# Nanobody design against RlmB

The target is the bacterial 23S rRNA (guanosine(2251)-2'-O)-methyltransferase RlmB.

Target sequence: MSKRKRRQTSRSGRSTVYGRNPVLELLRAGWPVREVWLAGEADDARLRQIVSACSGLGIPIRHLPARELTARLGHSDHQGVAAVLGEVQYADLDAVFARAREAGEPPFVAVLDSIQDPQNLGAILRSAEAAGLHGVIIPKRRAVGLTPAVAKASAGAFAHLPVVQVTNLVRTALELKDAGLWIVAADQSGDTSLWEARLDGPIAVVVGSEGKGIHRLLRETCDFTVRIPMLGKIESLNASVAAALLFYEVRRRRRGVNRE

Starting nanobody, numbered sequentially along the chain: EVQLQASGGGFVQPGGSLRLSCAASGAISTSDVAGWFRQAPGKEREFVSAISGGTYPWHYYADSVKGRFTISRDNSKNTVYLQMNSLRAEDTATYYCAWTNGGGNFDDSAYWGQGTQVTVSS

A model of the two together, with the target as the first chain:
Amino acid sequence: MSKRKRRQTSRSGRSTVYGRNPVLELLRAGWPVREVWLAGEADDARLRQIVSACSGLGIPIRHLPARELTARLGHSDHQGVAAVLGEVQYADLDAVFARAREAGEPPFVAVLDSIQDPQNLGAILRSAEAAGLHGVIIPKRRAVGLTPAVAKASAGAFAHLPVVQVTNLVRTALELKDAGLWIVAADQSGDTSLWEARLDGPIAVVVGSEGKGIHRLLRETCDFTVRIPMLGKIESLNASVAAALLFYEVRRRRRGVNRE
Amino acid sequence: EVQLQASGGGFVQPGGSLRLSCAASGAISTSDVAGWFRQAPGKEREFVSAISGGTYPWHYYADSVKGRFTISRDNSKNTVYLQMNSLRAEDTATYYCAWTNGGGNFDDSAYWGQGTQVTVSS
Repeated sequence: MSKRKRRQTSRSGRSTVYGRNPVLELLRAGWPVREVWLAGEADDARLRQIVSACSGLGIPIRHLPARELTARLGHSDHQGVAAVLGEVQYADLDAVFARAREAGEPPFVAVLDSIQDPQNLGAILRSAEAAGLHGVIIPKRRAVGLTPAVAKASAGAFAHLPVVQVTNLVRTALELKDAGLWIVAADQSGDTSLWEARLDGPIAVVVGSEGKGIHRLLRETCDFTVRIPMLGKIESLNASVAAALLFYEVRRRRRGVNRE
Repeated sequence: EVQLQASGGGFVQPGGSLRLSCAASGAISTSDVAGWFRQAPGKEREFVSAISGGTYPWHYYADSVKGRFTISRDNSKNTVYLQMNSLRAEDTATYYCAWTNGGGNFDDSAYWGQGTQVTVSS
């Protein structure tokens, strides 16, 4: 049987993750954890890894009798361990611009339209963190938010850059333009190749879903669009691949322009 | 119509300091980006620094001036400043101020000043 999700709501109304591997993965992904419940002794390698991770992260361990852990979870399929999930806090735009100032470079932001697959969001966050983006903006509706699955898919990168959740992407894009950012999106009908576009200066990169692309009103806020050259018969790239190409072309230019 | 007047240039010895000012007249938005560029004889104009004026402040510098120059702006006077410390001979140039007309790009639609000469000589 697949154990894709070992998550439940406790009797206190808080979400928990249970089982040795799921708890260890949650801790390694850097998800906020309020406390870990441990039944018995950490006499096995996975449990010792969990205890060590909790110590390093300052997460309290509550030692309970196995019967109490079973009672709290309502079942016995917990392998003697559970984690009580904390809440993720989204950043605001102030945090994004503070990061740009600390980096001493023009703002570099991503705006994600309708990314619903946790694997794609996680991969995009991983690429954004690696490329040194100052923030990633996601909508509250019709998109996946920050979840343990996204955290795992990001290899923990979600915790190392500002993620801003907004109710209206168009309004936010206009705020970015008012802050002096150019808004750029990948579009197969774009007038300019990604490799030839002027991508220097403060920039927001817009990434849409694979099938539907970028919603019309958001696309209308874009100052220009760029085409990723396609030599085969496939009409579009996976969203996380398109994002990574855009991010690293911008990063490449910031290094190349200033060296000569 | 927007007009920019840069001032504060002059002659200074290496290690010295100067403060440039650029006052804008006309319709300048506080949300427009202000910047400084410079051009030495026989060279192309190069970016020096930029500063935002909107709700989310940011600024940045060319690598060659980081740590020595400080950009600032006074929106009540529509003026941008460049404090230049630890000046070197290679900083000798005509310094131009510019203001964007939307976005952070100082290209076709930007407003440009006449420039002020900075000479650093031992």

All structures and binding effects here are computed predictions, not experimental measurements.

## Design 1

Changing S to T at position 31 and G to S at position 102 appears inconsequential for predicted binding. In CDR1, T31 still rests against target D178 but loses serine's hydrogen bond to it. In CDR3, S102 gains a backbone hydrogen bond to target W182, so the effects may cancel. The starting nanobody remains the current lead.

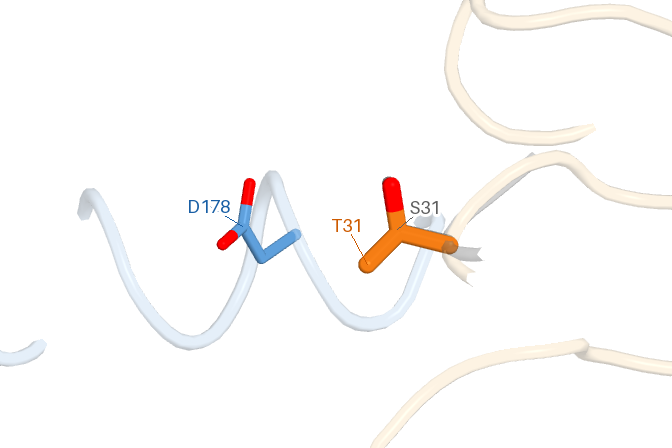
S to T at position 31 beside target D178, with the old side chain gray, the new one orange and the target blue. Here and below, any dashes link polar atoms that lie close in one sampled model; a bond that most other predictions lack is treated as absent in the text.

## Design 2

Y to F at position 56, P to Y at 57 and W to L at 58 on the binder: predicted binding falls far below the current lead. Originally, Y56 lies against target L93, D94 and F97, and the P57 backbone hydrogen-bonds to target R101. Binder W58 covers target F97, P107 and P202 and hydrogen-bonds to the A179 backbone. The variant cannot be placed reliably, suggesting that this CDR2 stretch is an anchor. The edits are dropped.

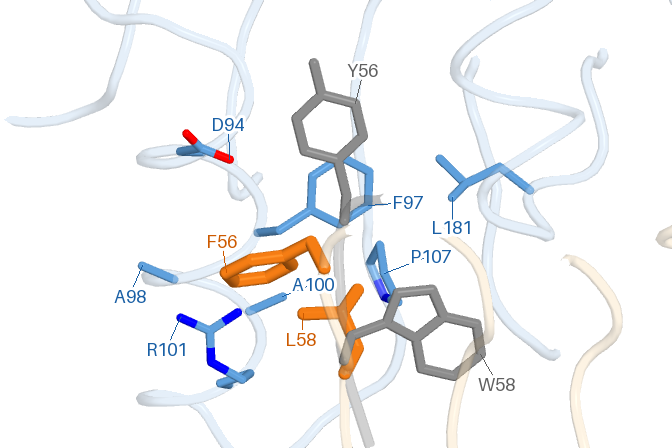
W to L at 58 and Y to F at 56, overlaid on the earlier pose near target D94, F97, R101 and P107.

## Design 3

With S to E at position 52, W to M at 58 and G to A at 103, the binder is expected to bind far less avidly. Again no dependable pose emerges. Methionine lacks tryptophan's broad ring and hydrogen-bond donor, a plausible cause, though the larger residues at 52 and 103 could also crowd target A179 and G180. None is kept.

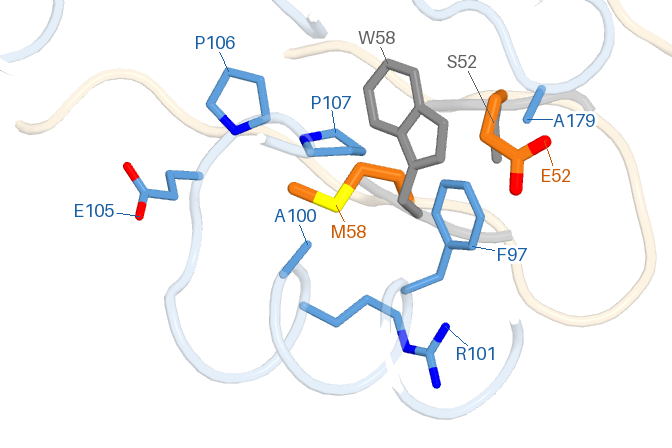
W to M at 58 and S to E at 52, overlaid on the earlier pose near target F97, P107 and A179.

## Design 4

Changing S to L at position 31 and N to I at 105 appears beneficial to predicted binding. Binder S31 touches target D178 and binder N105 touches target W182, whereas neither replacement holds a consistent contact. The contacts therefore do not explain the gain. This design becomes the current lead.

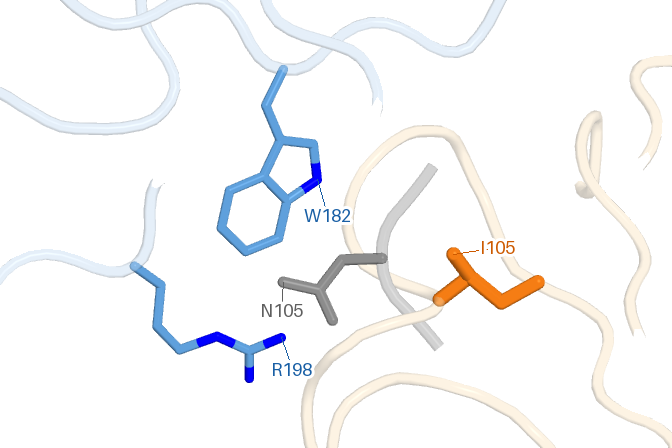
N to I at 105, with target W182 and R198.

## Design 5

L to T at position 31 and G to S at 102 on the binder: computed binding is down against the current lead. T31 meets target D178, S102 sits more closely against target W182, and binder D107 gains a salt bridge to target R198. These added contacts leave the decline unexplained, and both edits are dropped.

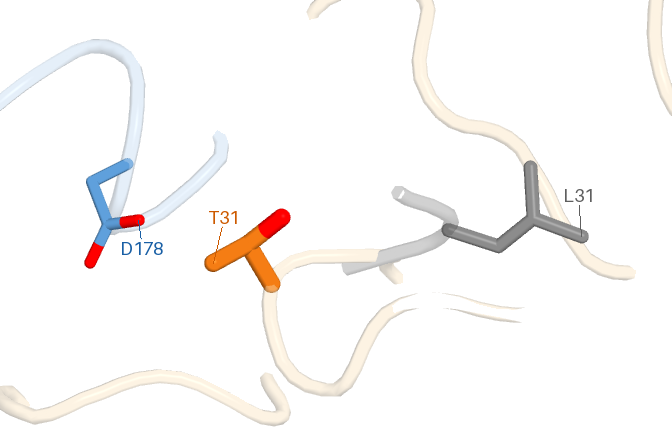
L to T at 31 beside target D178, with the old binder overlaid on the new pose.

## Design 6

With D to W at position 32, F to R at 106 and A to L at 110, the modelled binder may well bind much as before. W32 trades a glancing contact with target K177 for packing against D178. R106 lies along target W182 and R198, but loses F106's backbone hydrogen bond to R198 and brings two positive charges together, possibly offsetting the packing. Position 110 makes no lasting contact either way. The current lead stays.

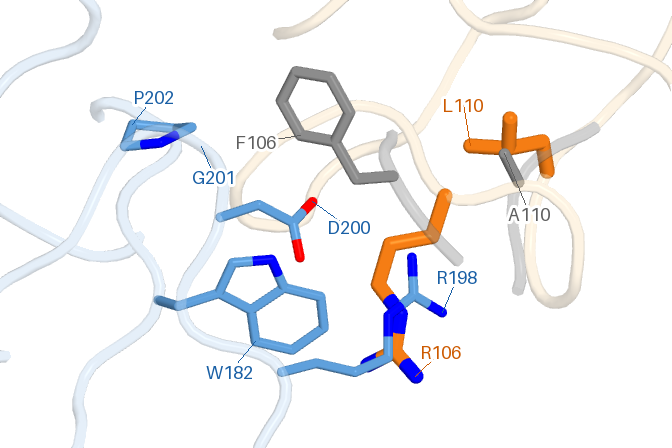
F to R at 106 and A to L at 110, with target W182, R198 and D200.

## Design 7

Changing L to T at position 31, F to Y at 106 and D to E at 107 appears to improve predicted binding. Y106 settles against target W182, R198 and D200, hydrogen-bonding to both the side chain and backbone of D200. An uncharged ring with a hydroxyl plausibly suits this mixed aromatic and charged patch, although the edit is not tested alone.

T31 touches target D178, while E107 loses aspartate's faint contacts. Elsewhere, binder T55 gains a hydrogen bond to target D178, and binder D108 a salt bridge to target R198. All three edits enter the current lead.

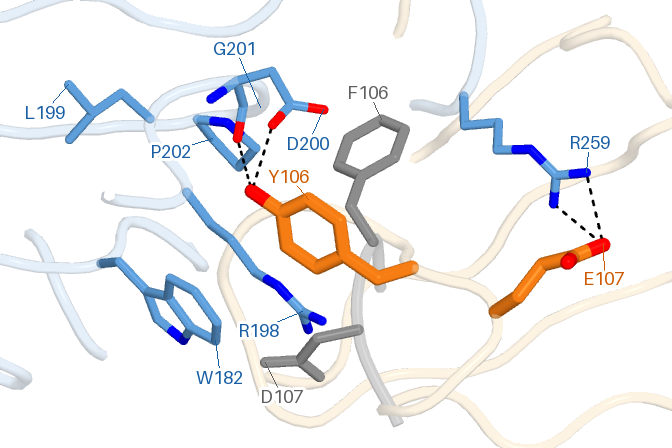
F to Y at 106 and D to E at 107, with target W182, R198 and D200.

## Design 8

T to W at position 55 and G to D at 103 on the binder: predicted binding is sharply down. In the current lead, T55 hydrogen-bonds to target D178 and G103 pairs backbone to backbone with target G180. The variant has no reliable pose. That close backbone approach may need glycine, or tryptophan may be too bulky at 55. Both edits are discarded.

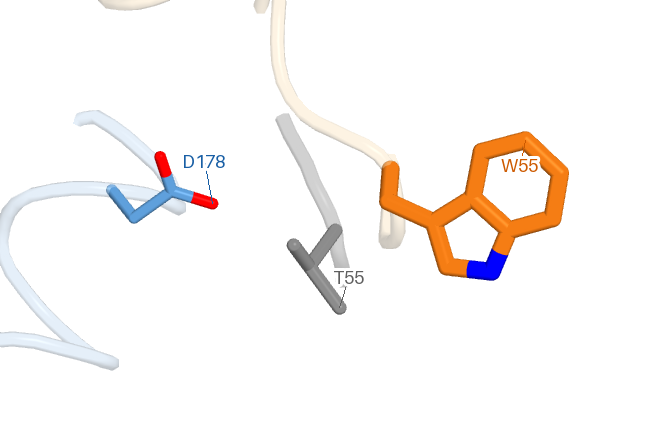
T to W at 55, overlaid on the earlier pose beside target D178.

## Design 9

With G to F at position 54 and D to N at 108, the binder is predicted to bind far less avidly. F54 finds no stable partner, and neutral N108 gives up the salt bridge to target R198. Binder T31 also loses its packing on target D178, and the T55 and Y106 hydrogen bonds to target D178 and D200 go. A new bond from binder Y56 to target E175 seems insufficient compensation. The current lead stands.

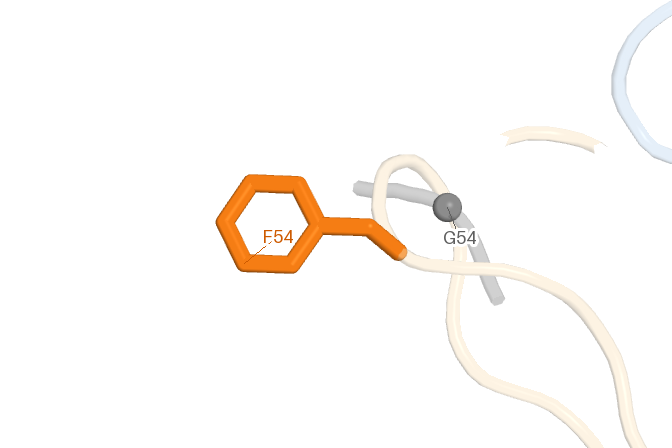
G to F at 54, with the old binder overlaid on the new pose and no target residue near enough to draw.

## Design 10

Changing Y to L at position 56 and G to D at 104 appears highly detrimental to predicted binding. L56 keeps target L93, F97 and A179 but exchanges D94 for E175, and D104 meets target W182. The binder shifts, gaining contacts at target R101 and G104 while losing contacts with target D178 and the packing of its own Y106 on target W182. Either the missing ring or the new charged side chain could drive the shift. Neither is kept.

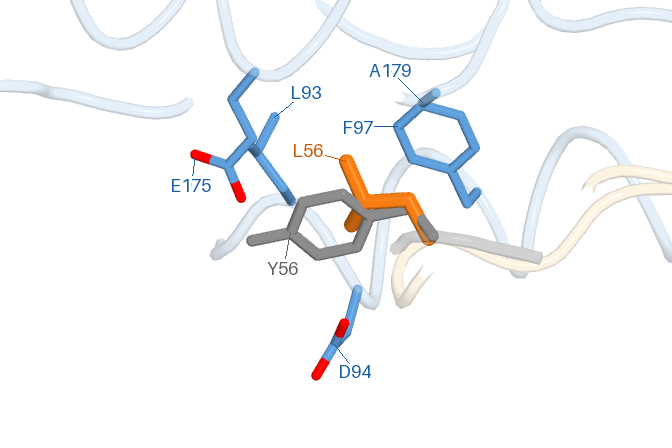
Y to L at 56 among target L93, D94, F97, E175 and A179.

## Design 11

T to S at position 31, I to F at 105 and Y to L at 106 on the binder: modelled binding drops below the current lead. S31 still touches target D178. F105 spreads over target W182 and R198 through G201, while L106 disengages, losing the hydrogen bonds to target D200. The backbone bond to target G180 passes from binder G103 to G104. A neighbouring ring apparently cannot replace what tyrosine supplies, and the edits are dropped.

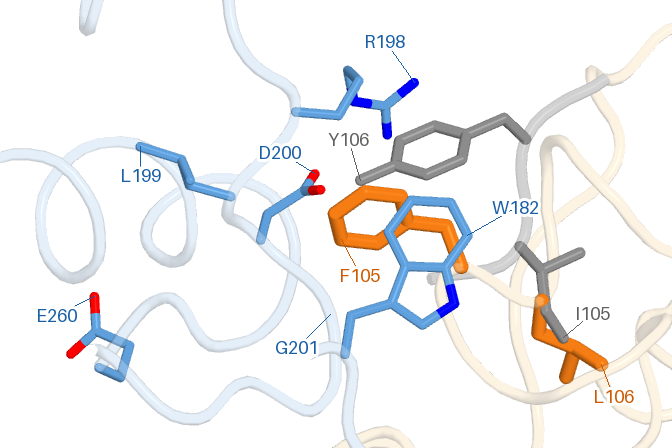
I to F at 105 and Y to L at 106, with target W182, R198 and D200.

## Design 12

With T to A at position 31, T to R at 55 and S to L at 109, the modelled binder may well bind more avidly. R55 exchanges threonine's hydrogen bonds to target D178 for a salt bridge with target D94. L109 puts a hydrophobic side chain against target W182, where serine only grazes target R198. A31 retains contact with target D178, and binder G104 gains a backbone bond to target D200. Charge pairing and hydrophobic burial may both contribute. This becomes the current lead.

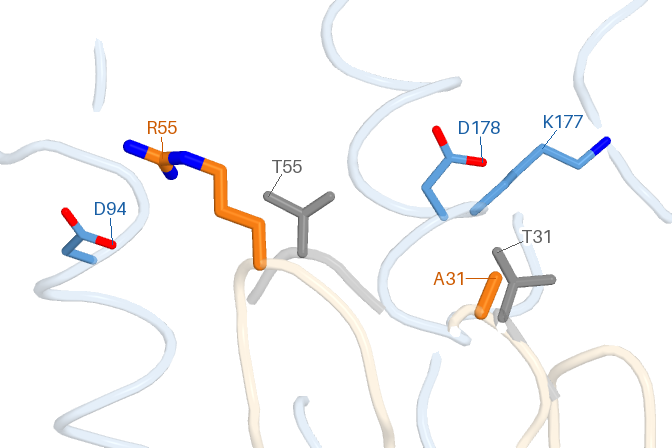
T to A at 31 and T to R at 55, with target D94, K177 and D178.

## Design 13

Changing R to K at position 55, Y to F at 106 and L to G at 109 appears detrimental to predicted binding. K55 keeps the charge but not the bridge to target D94. F106, lacking the hydroxyl, loses target D200, and G109 has no side chain to offer target W182. The pose shifts and the CDR3 backbone bonds rearrange, so no single loss can be blamed. The current lead is retained.

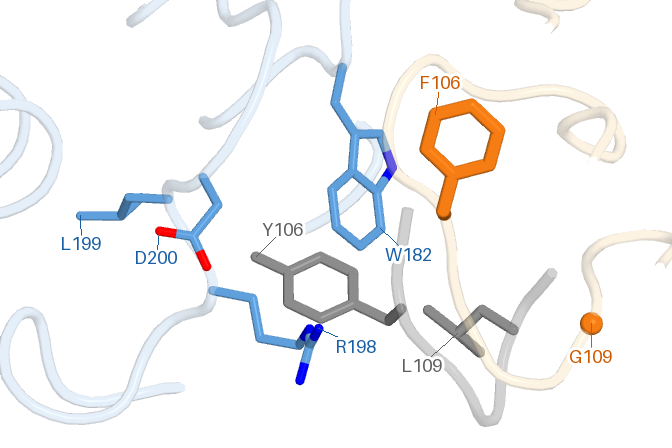
Y to F at 106 and L to G at 109, with target W182, R198 and D200.

## Design 14

R to Y at position 55 and P to V at 57 on the binder: predicted binding is about level with the current lead. V57 preserves the hydrogen bond to target R101, which uses the binder's backbone. Y55 only brushes target D94, suggesting that the salt bridge is dispensable, unless valine offsets its loss. The edits are not carried forward.

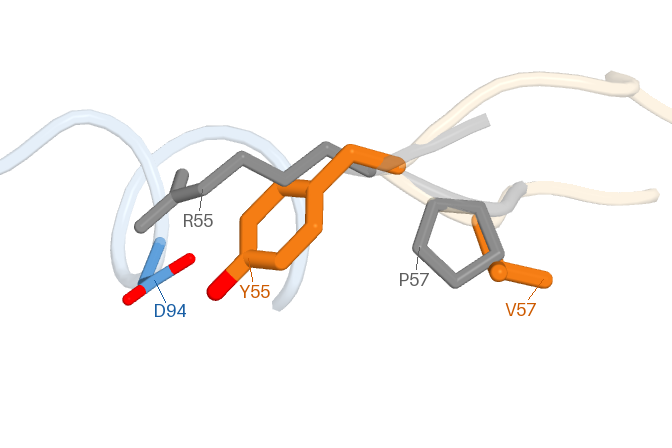
P to V at 57 and R to Y at 55, with target D94.

## What the predictions favor

Design 12 is the best overall, with predicted binding far better than the start and a confidently modelled interface.

Final sequence: EVQLQASGGGFVQPGGSLRLSCAASGAISTADVAGWFRQAPGKEREFVSAISGGRYPWHYYADSVKGRFTISRDNSKNTVYLQMNSLRAEDTATYYCAWTNGGGIYEDLAYWGQGTQVTVSS

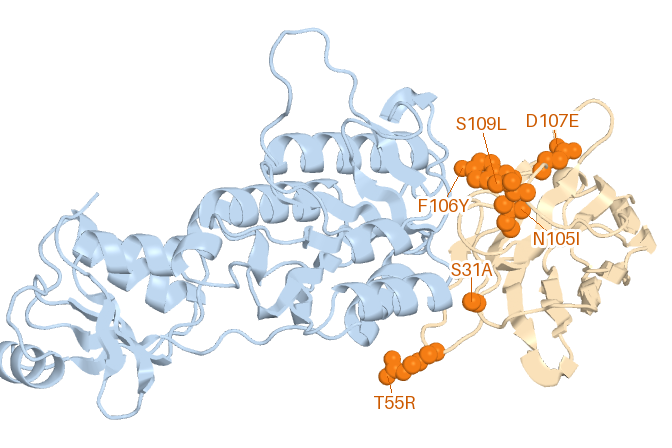
The final complex, with the target pale blue, the binder pale orange and side chains that differ from the start as orange spheres.

In CDR2, the predictions favor large aromatics: Y56 and W58 cover the hydrophobic surface around target F97, with framework Y60 against target E105 and P106. Binder position 31 is more permissive, and 55 and 57 accept tyrosine and valine together.

In CDR3, they favor glycines at 102 to 104, whose backbones bond to target W182, G180 and D200. Tyrosine at 106 supplies both ring packing and hydrogen bonds to target D200. An acidic residue at 108 pairs with target R198, and a hydrophobic one at 109 covers target W182.

Since edits come in groups, the cautions are inferences. The predictions argue against aliphatic replacements at binder positions 56 and 58, added side chains at 54, 103 or 104, neutralizing D108, and giving up the hydroxyl of Y106.